Interviewer: The target is the phage tail tube protein of Xanthobacter autotrophicus: MAKPTTFRGTSLLIKLGDGATPTEAFDFPCGLTTNGLNRSGETNDVTVPDCDDPDAPAWTEREVSTMSWEASGSGILAAESVEVWDDWFSSGIAKNVQVDVGSVGTGRRYTGRALLTSYNITGERGQKVTVEVTISGDGELVAADLT

The starting minibinder is: SNPPNQVRYDVRTFPRRLMLLLIELLAEYSASLDMKTGIITIKDPAEKREFVRELDRLIEKYGNQ

In silico complex, binder last:
């Protein structure tokens, strides 16, 4: 009986682009230990009457009107990362972001531009300072095989 | 009009050294900071007065650097 192949908790990684040209480097922010990626669609809802039976209840029809994505991270706030988070948050300018899910050969890389829209720092006596960030997509998120 | 355990500062204007000292102060008082609003939440409301005193002292000393 073969045991299943599993992934470690680091199988979802958020990487931030440095903006360099011609070749941009992407690095994992030090300290983030819990990461997430969310994609969602908004719909336009309309009520369509039944032309054959005007006494019948109307039915809602839907179509996707917008798509959005969001990444989130939490963990330890590294002192060397404070400048990166502060500058990105204050700039109001999107960065290129990569979200890697899984391993080379079986995983996916999601690439898009995003803004840092939430940046929370929490202290507690006797503990390391923690951080929570929300990275809101600006435009499309493109998926490719992780190579 | 803030709740009794909260205070607001315009943290986007803080120089980097002041920001690092604030982060250390957050740990000392078991406090959190929302960078979007500038709201600091102190876990123990009884410690709010001393936190504010300490942060205002840091702002006076390091706020123009």
């Amino acid at each position: 009986m073969a045991k299943p192949t599993t992934f470690r908790g680091t199988s979802l990684l958020i990487k931030l682009g440095d903006g360099a040209t011609p070749t941009e480097a992407f690095d994992f922010p030090c300290g983030l230990t819990t990461n997430g990626l969310n994609r969602s669609g908004e719909t336009n809802d309309v009520t369509v009457p039944d032309c054959d039976d005007p006494d019948a209840p109307a039915w809602t029809e839907r179509e996707v009107s917008t798509m959005s994505w969001e990444a989130s991270g939490s963990g330890i706030l590294a002192a060397e990362s404070v400048e990166v988070w502060d500058d990105w948050f204050s700039s109001g300018i999107a960065k290129n972001v990569q979200v890697d899910v899984g391993s080379v050969g079986t995983g996916r890389r999601y690439t898009g531009r995003a803004l840092l829209t939430s940046y929370n720092i929490t202290g507690e006596r006797g503990q390391k300072v923690t951080v929570e960030v929300t990275i809101s997509g600006d435009g499309e998120l493109v998926a490719a095989d992780l190579t | 009009s803030n709740p009794p355990n909260q205070v607001r500062y315009d943290v986007r204007t803080f120089p980097r050294r002041l920001m690092l000292l604030l982060i250390e102060l957050l740990a000392e008082y078991s406090a959190s900071l929302d960078m979007k609003t500038g709201i600091i939440t102190i876990k123990d409301p009884a410690e709010k007065r001393e936190f504010v005193r300490e942060l205002d002292r840091l702002i006076e000393k390091y706020g123009n650097q």

Where do they meet?

Designer: The binder's second strand pairs with the target's strand around I121, while its first helix covers the target's hydrophobic L77, V82, I121 and V129. Salt bridges reach the target's E83, E124 and R125. Every structure and outcome here is a model's prediction, plausible but unverified by measurement.

Interviewer: Binder I23 sits against that hydrophobic patch, and its helix neighbor L26 against target I121. Could I23->R with L26->H weaken the interaction?

Designer: Yes, it likely weakens it greatly, leaving no reliable pose. Burying charged or polar groups there is probably costly. The starting design remains the parent sequence, the best so far, on which each step builds.

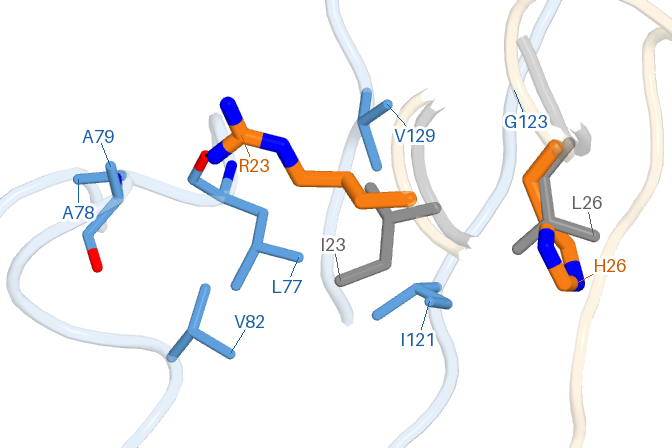
I23->R and L26->H near target L77, V82, I121 and V129, with old side chains gray, new ones orange and target residues blue. Here and below, any dashes link polar atoms that lie close in one sampled model; the text counts only contacts that most of the models share.

Interviewer: Binder loop residue K36 grazes target F89 and T117. Is K36->D predicted to be an improvement?

Designer: No, a step backward. D36 does lie against F89, but a short carboxylate may suit an aromatic ring less than lysine does.

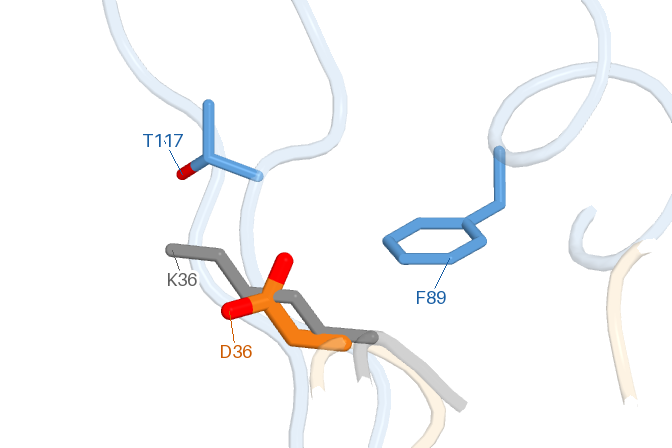
K36->D beside target F89 and T117.

Interviewer: Binder loop residue S30 touches target E124 and hydrogen-bonds to R125's backbone. How's binding affected by S30->E?

Designer: Negatively, in the prediction. E30 keeps those contacts and adds a salt bridge to R125, but binder K43 loses its bridge to E124. The trade apparently doesn't pay.

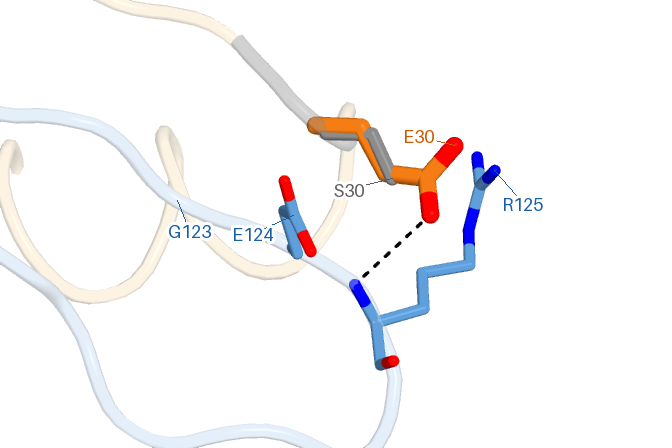
S30->E beside target E124 and R125.

Interviewer: Neither R12, in a binder loop, nor L22, in the first helix, steadily contacts the target. Does R12->Q with L22->F outperform the parent sequence?

Designer: Yes, it's predicted to, and both mutations carry forward. Q12 settles against target F89, while F22 makes no steady contact. That new touch may help, but neither mutation is tested alone.

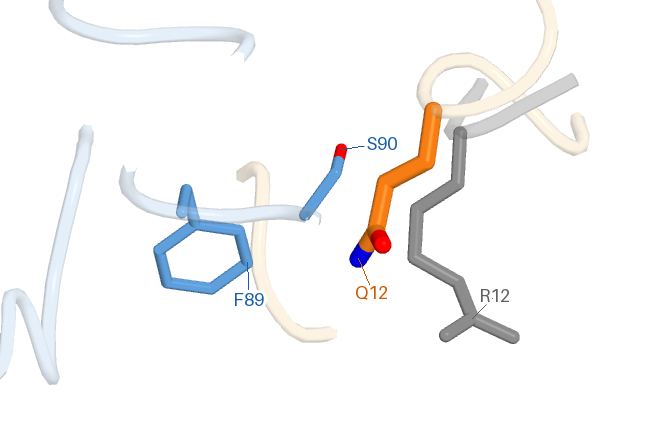
R12->Q near target F89 and S90.

Interviewer: Binder E28 hydrogen-bonds to target R125 through backbone, and strand residue L33 meets I121 with both backbone and side chain. Could E28->D with L33->Y boost binding?

Designer: No, it likely reduces binding sharply, and the model cannot place the binder with confidence. Tyrosine may crowd the strand pairing, though D28 could share the blame.

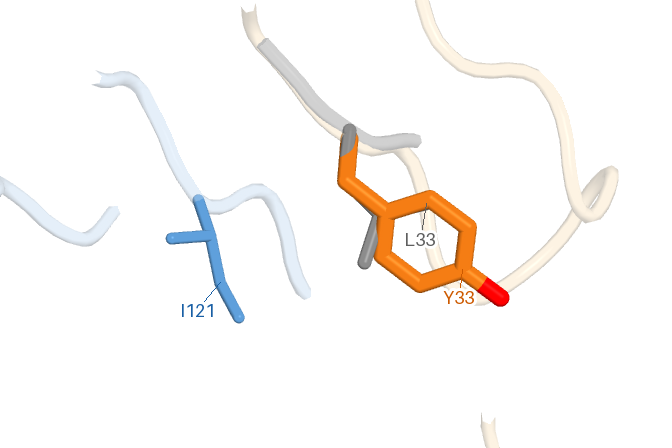
L33->Y beside target I121.

Interviewer: M19, in the binder's first helix, rests on target D86. Could M19->V weaken the interaction?

Designer: Yes, it likely weakens it greatly. V19 only brushes V82 and D86, and new contacts from binder R16 to D87 and S30 to E124 don't compensate. Valine probably lacks the reach, and it suits helices less well.

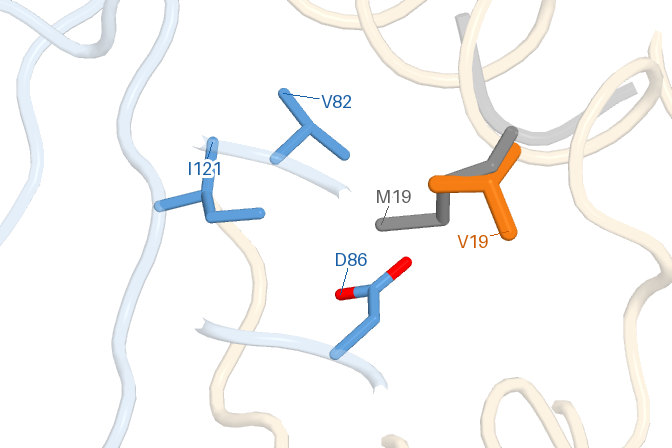
M19->V near target V82, D86 and I121.

Interviewer: E47, in the binder's second helix, forms a salt bridge with target R125. Is E47->D a predicted improvement?

Designer: No, a setback. The bridge disappears, presumably because aspartate has the same charge but is a carbon shorter.

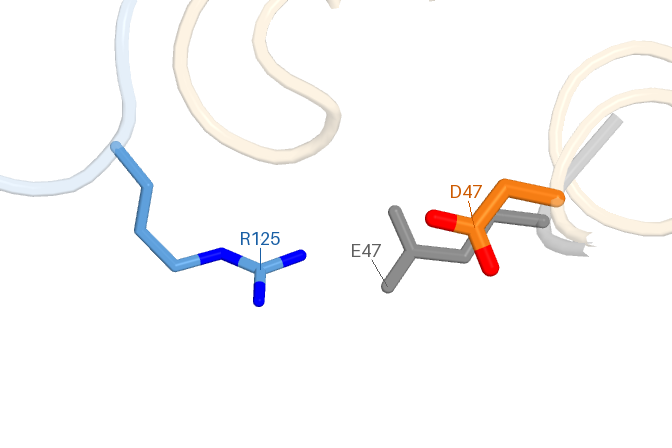
E47->D near target R125.

Interviewer: Binder R16 bridges to target E83, M19 meets D86, A27 bonds backbone to backbone with R125, and S32 touches T122. How's binding affected by R16->N, M19->R, A27->I and S32->I together?

Designer: Very negatively, the model suggests, and no dependable pose emerges. Isoleucines could crowd places where the backbones approach closely, but the mutations can't be separated.

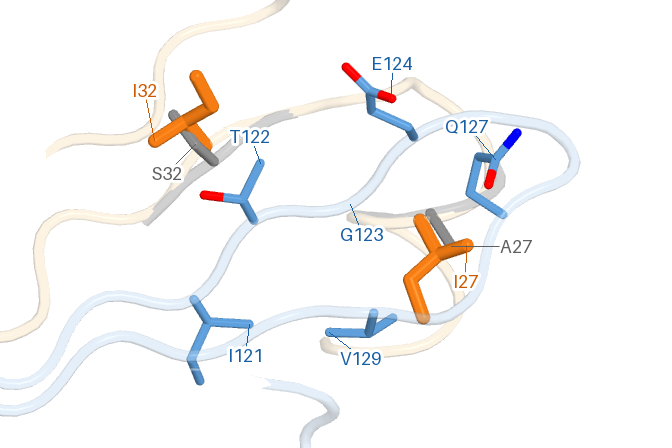
A27->I and S32->I, laid onto the parent sequence's pose, near target T122, G123, E124 and V129.

Interviewer: In the binder's first helix, L20 leans on target V82, and A27 has that backbone bond. Does L20->V with A27->F outperform the parent sequence?

Designer: No, it's predicted to underperform badly, with its placement uncertain. Valine may cover V82 less well, and phenylalanine may not fit beside the target's loop.

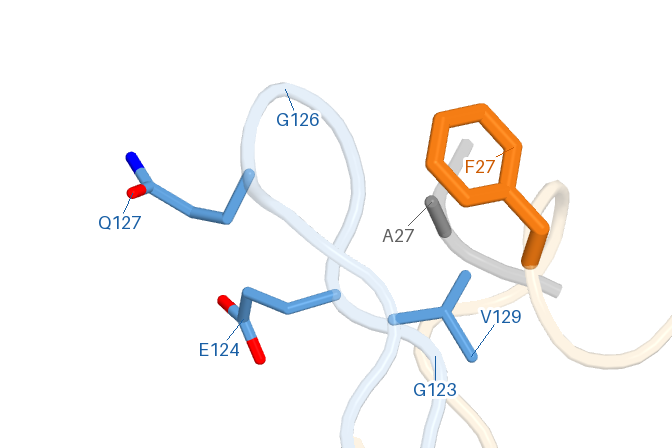
A27->F near target G123, G126, Q127 and V129.

Interviewer: Binder Q12 touches target F89, L26 and L33 flank I121, and S30 bonds to R125's backbone. Could Q12->Y, L26->Y, S30->H and L33->N boost binding?

Designer: No, binding likely falls steeply, and the model settles on no trustworthy complex. Making both neighbors of I121 more polar is one plausible cause.

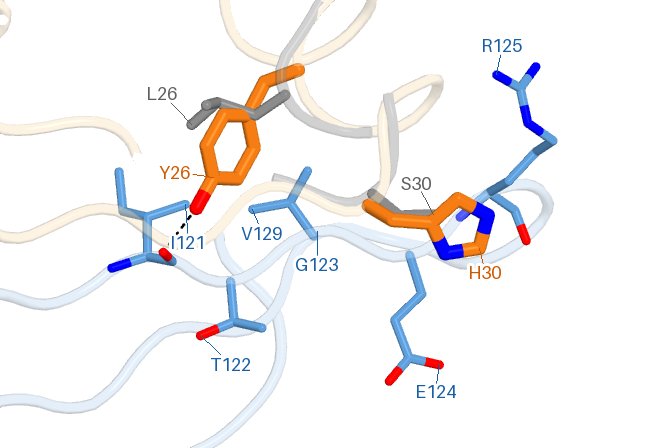
L26->Y and S30->H near target I121, E124 and R125.

Interviewer: Binder L20 and I23 cover the hydrophobic patch, S30 meets R125, and loop residue M35 contacts target F89 and Y119. Could L20->M, I23->N, S30->K and M35->L weaken the interaction?

Designer: Yes, likely by a lot; the pose becomes unreliable. I suspect polar N23 in the middle of the patch, though nothing isolates it.

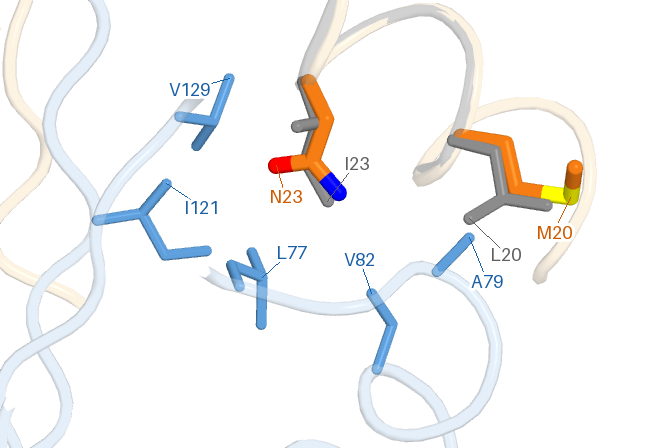
I23->N and L20->M, laid onto the parent sequence's pose, near target L77, V82, I121 and V129.

Interviewer: Binder R16 pairs with target E83, E28 with R125, and L26 and L33 with I121. Are R16->K, L26->H, E28->D and L33->T together a predicted improvement?

Designer: No, a large step backward. K16, H26 and D28 keep their partners, but T33 holds I121 only by the backbone. Binder M35 shifts from F89 to I121, and S30 touches E124. Poorer hydrophobic cover around I121 may be responsible.

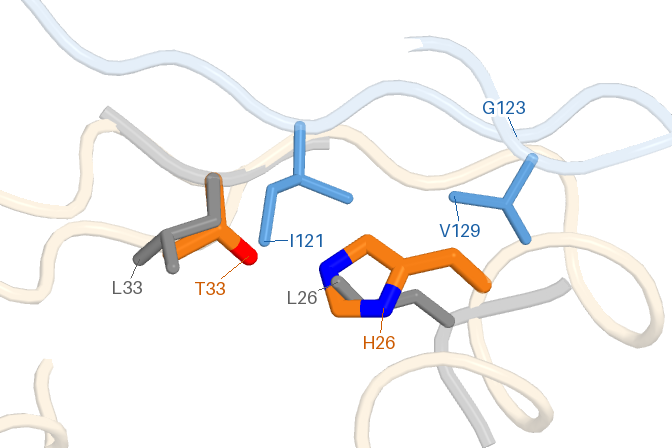
L33->T and L26->H around target I121.

Interviewer: Back to binder I23, on the patch, and A27, by target R125. How's binding affected by I23->M with A27->Y?

Designer: Very negatively, by prediction, with no convincing docked arrangement. Every larger residue tried at 27 accompanies such a result, suggesting tight space, although other mutations are always present.

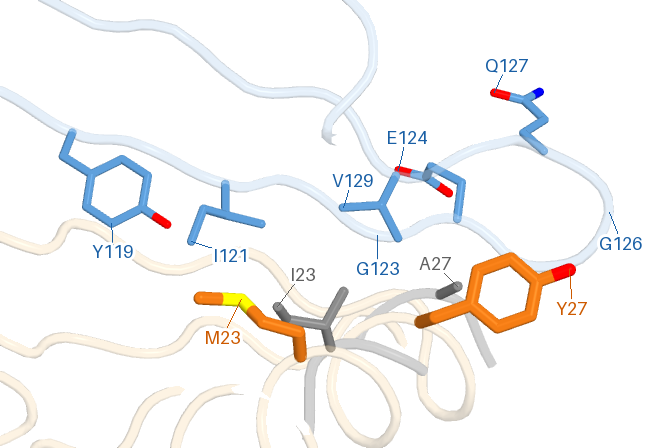
A27->Y and I23->M near target I121, G123, Q127 and V129.

Interviewer: Binder Q12 meets target F89, L20 meets V82, Y29 skims R125, and L33 meets I121. Does Q12->N, L20->F, Y29->F and L33->F outperform the parent sequence?

Designer: No, it's expected to underperform. F20 and F29 keep their contacts, but N12 only grazes F89 and S90, and F33 retains just the backbone bond to I121. Either loosening might explain it.

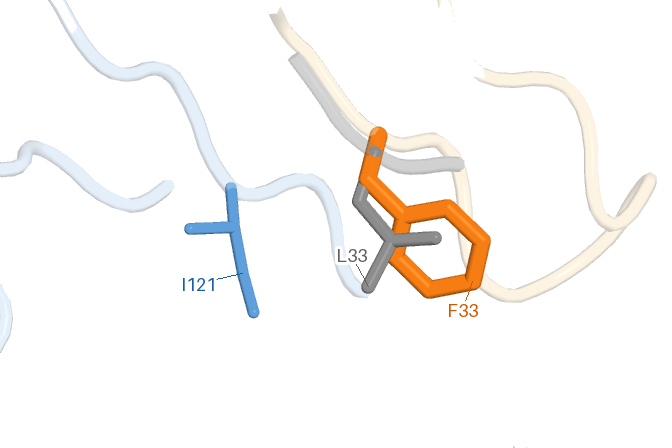
L33->F beside target I121.

Interviewer: S32, on the binder's pairing strand, lies against target T122. Could S32->L boost binding?

Designer: No, it likely cuts binding drastically. This mutation alone leaves the pose unresolved, perhaps because a bulky side chain obstructs the strand pairing.

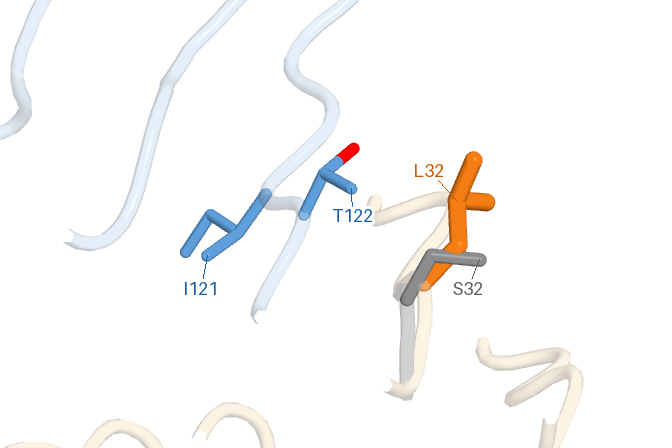
S32->L beside target I121 and T122.

Interviewer: Binder R16, in the first helix, has its salt bridge to target E83. Could R16->L weaken the interaction?

Designer: Unlikely; it should strengthen it, and it joins the parent sequence. L16 rests against E83 with no bridge. An exposed charge pair may be worth little, whereas leucine favors helices and can cover glutamate's nonpolar stem.

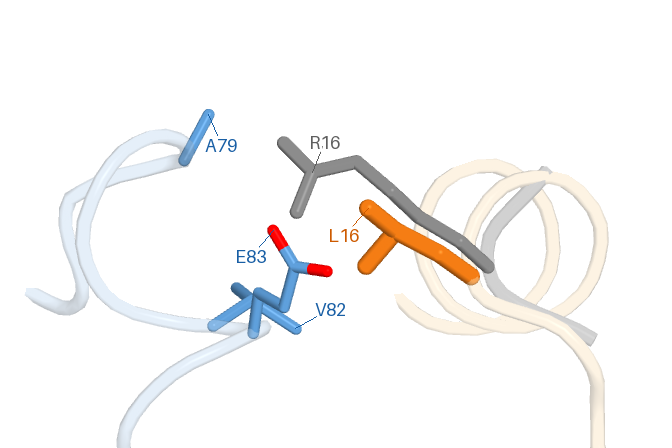
R16->L near target A79, V82 and E83.

Interviewer: Binder L33 contacts target I121, while P3 and V11 in loops and E50 in the second helix have no steady target partner. Are P3->A, V11->T, L33->V and E50->R together a predicted improvement?

Designer: Yes, an improvement, and all are kept. V33 preserves both the backbone bond and side-chain contact with I121; the others still make no steady contact. Valine suits strands, but the contacts don't explain the gain or single out a mutation.

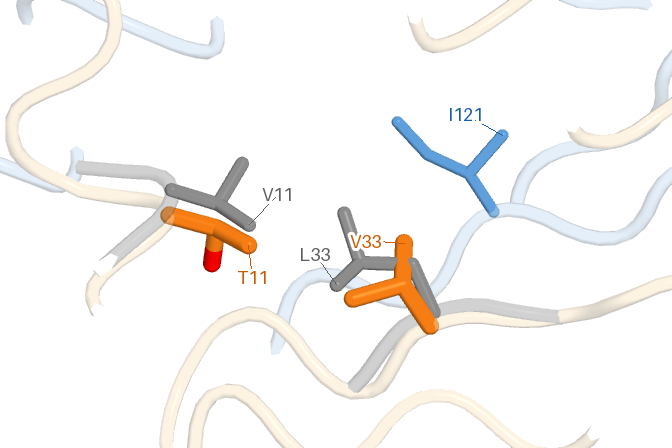
L33->V and V11->T, with target I121.

Interviewer: Which design comes out best overall?

Designer: That one, predicted to bind far better than the start, with a confidently modelled interface. It carries P3->A, V11->T, R12->Q, R16->L, L22->F, L33->V and E50->R: SNAPNQVRYDTQTFPLRLMLLFIELLAEYSASVDMKTGIITIKDPAEKRRFVRELDRLIEKYGNQ

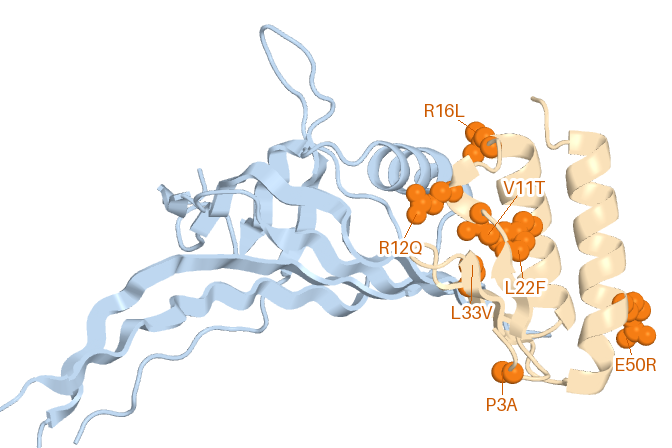
The final complex, with the target pale blue, the binder pale orange and side chains that differ from the start as orange spheres.

Interviewer: What does this target want from a binder?

Designer: The predictions favor backbone pairing from binder A31, V33 and M35 to target G123, I121 and Y119, backed by aliphatic side chains over the hydrophobic patch: L20, I23, L26, and valine or leucine at 33. They favor small residues at 32 and probably 27, methionine's reach at 19, and leucine over arginine at 16. Around the edges, they retain Q12, M35 and K36 against target F89, S30 by R125's backbone, K43 paired with E124, and a full-length glutamate at 47 for R125.

They disfavor bulk at 32, aspartate at 36 or 47, and gaining a salt bridge at 30 at the cost of another. Polar residues on the patch, aromatics at 33 and bulk at 27 also look worth avoiding, though that evidence comes only from combined mutations.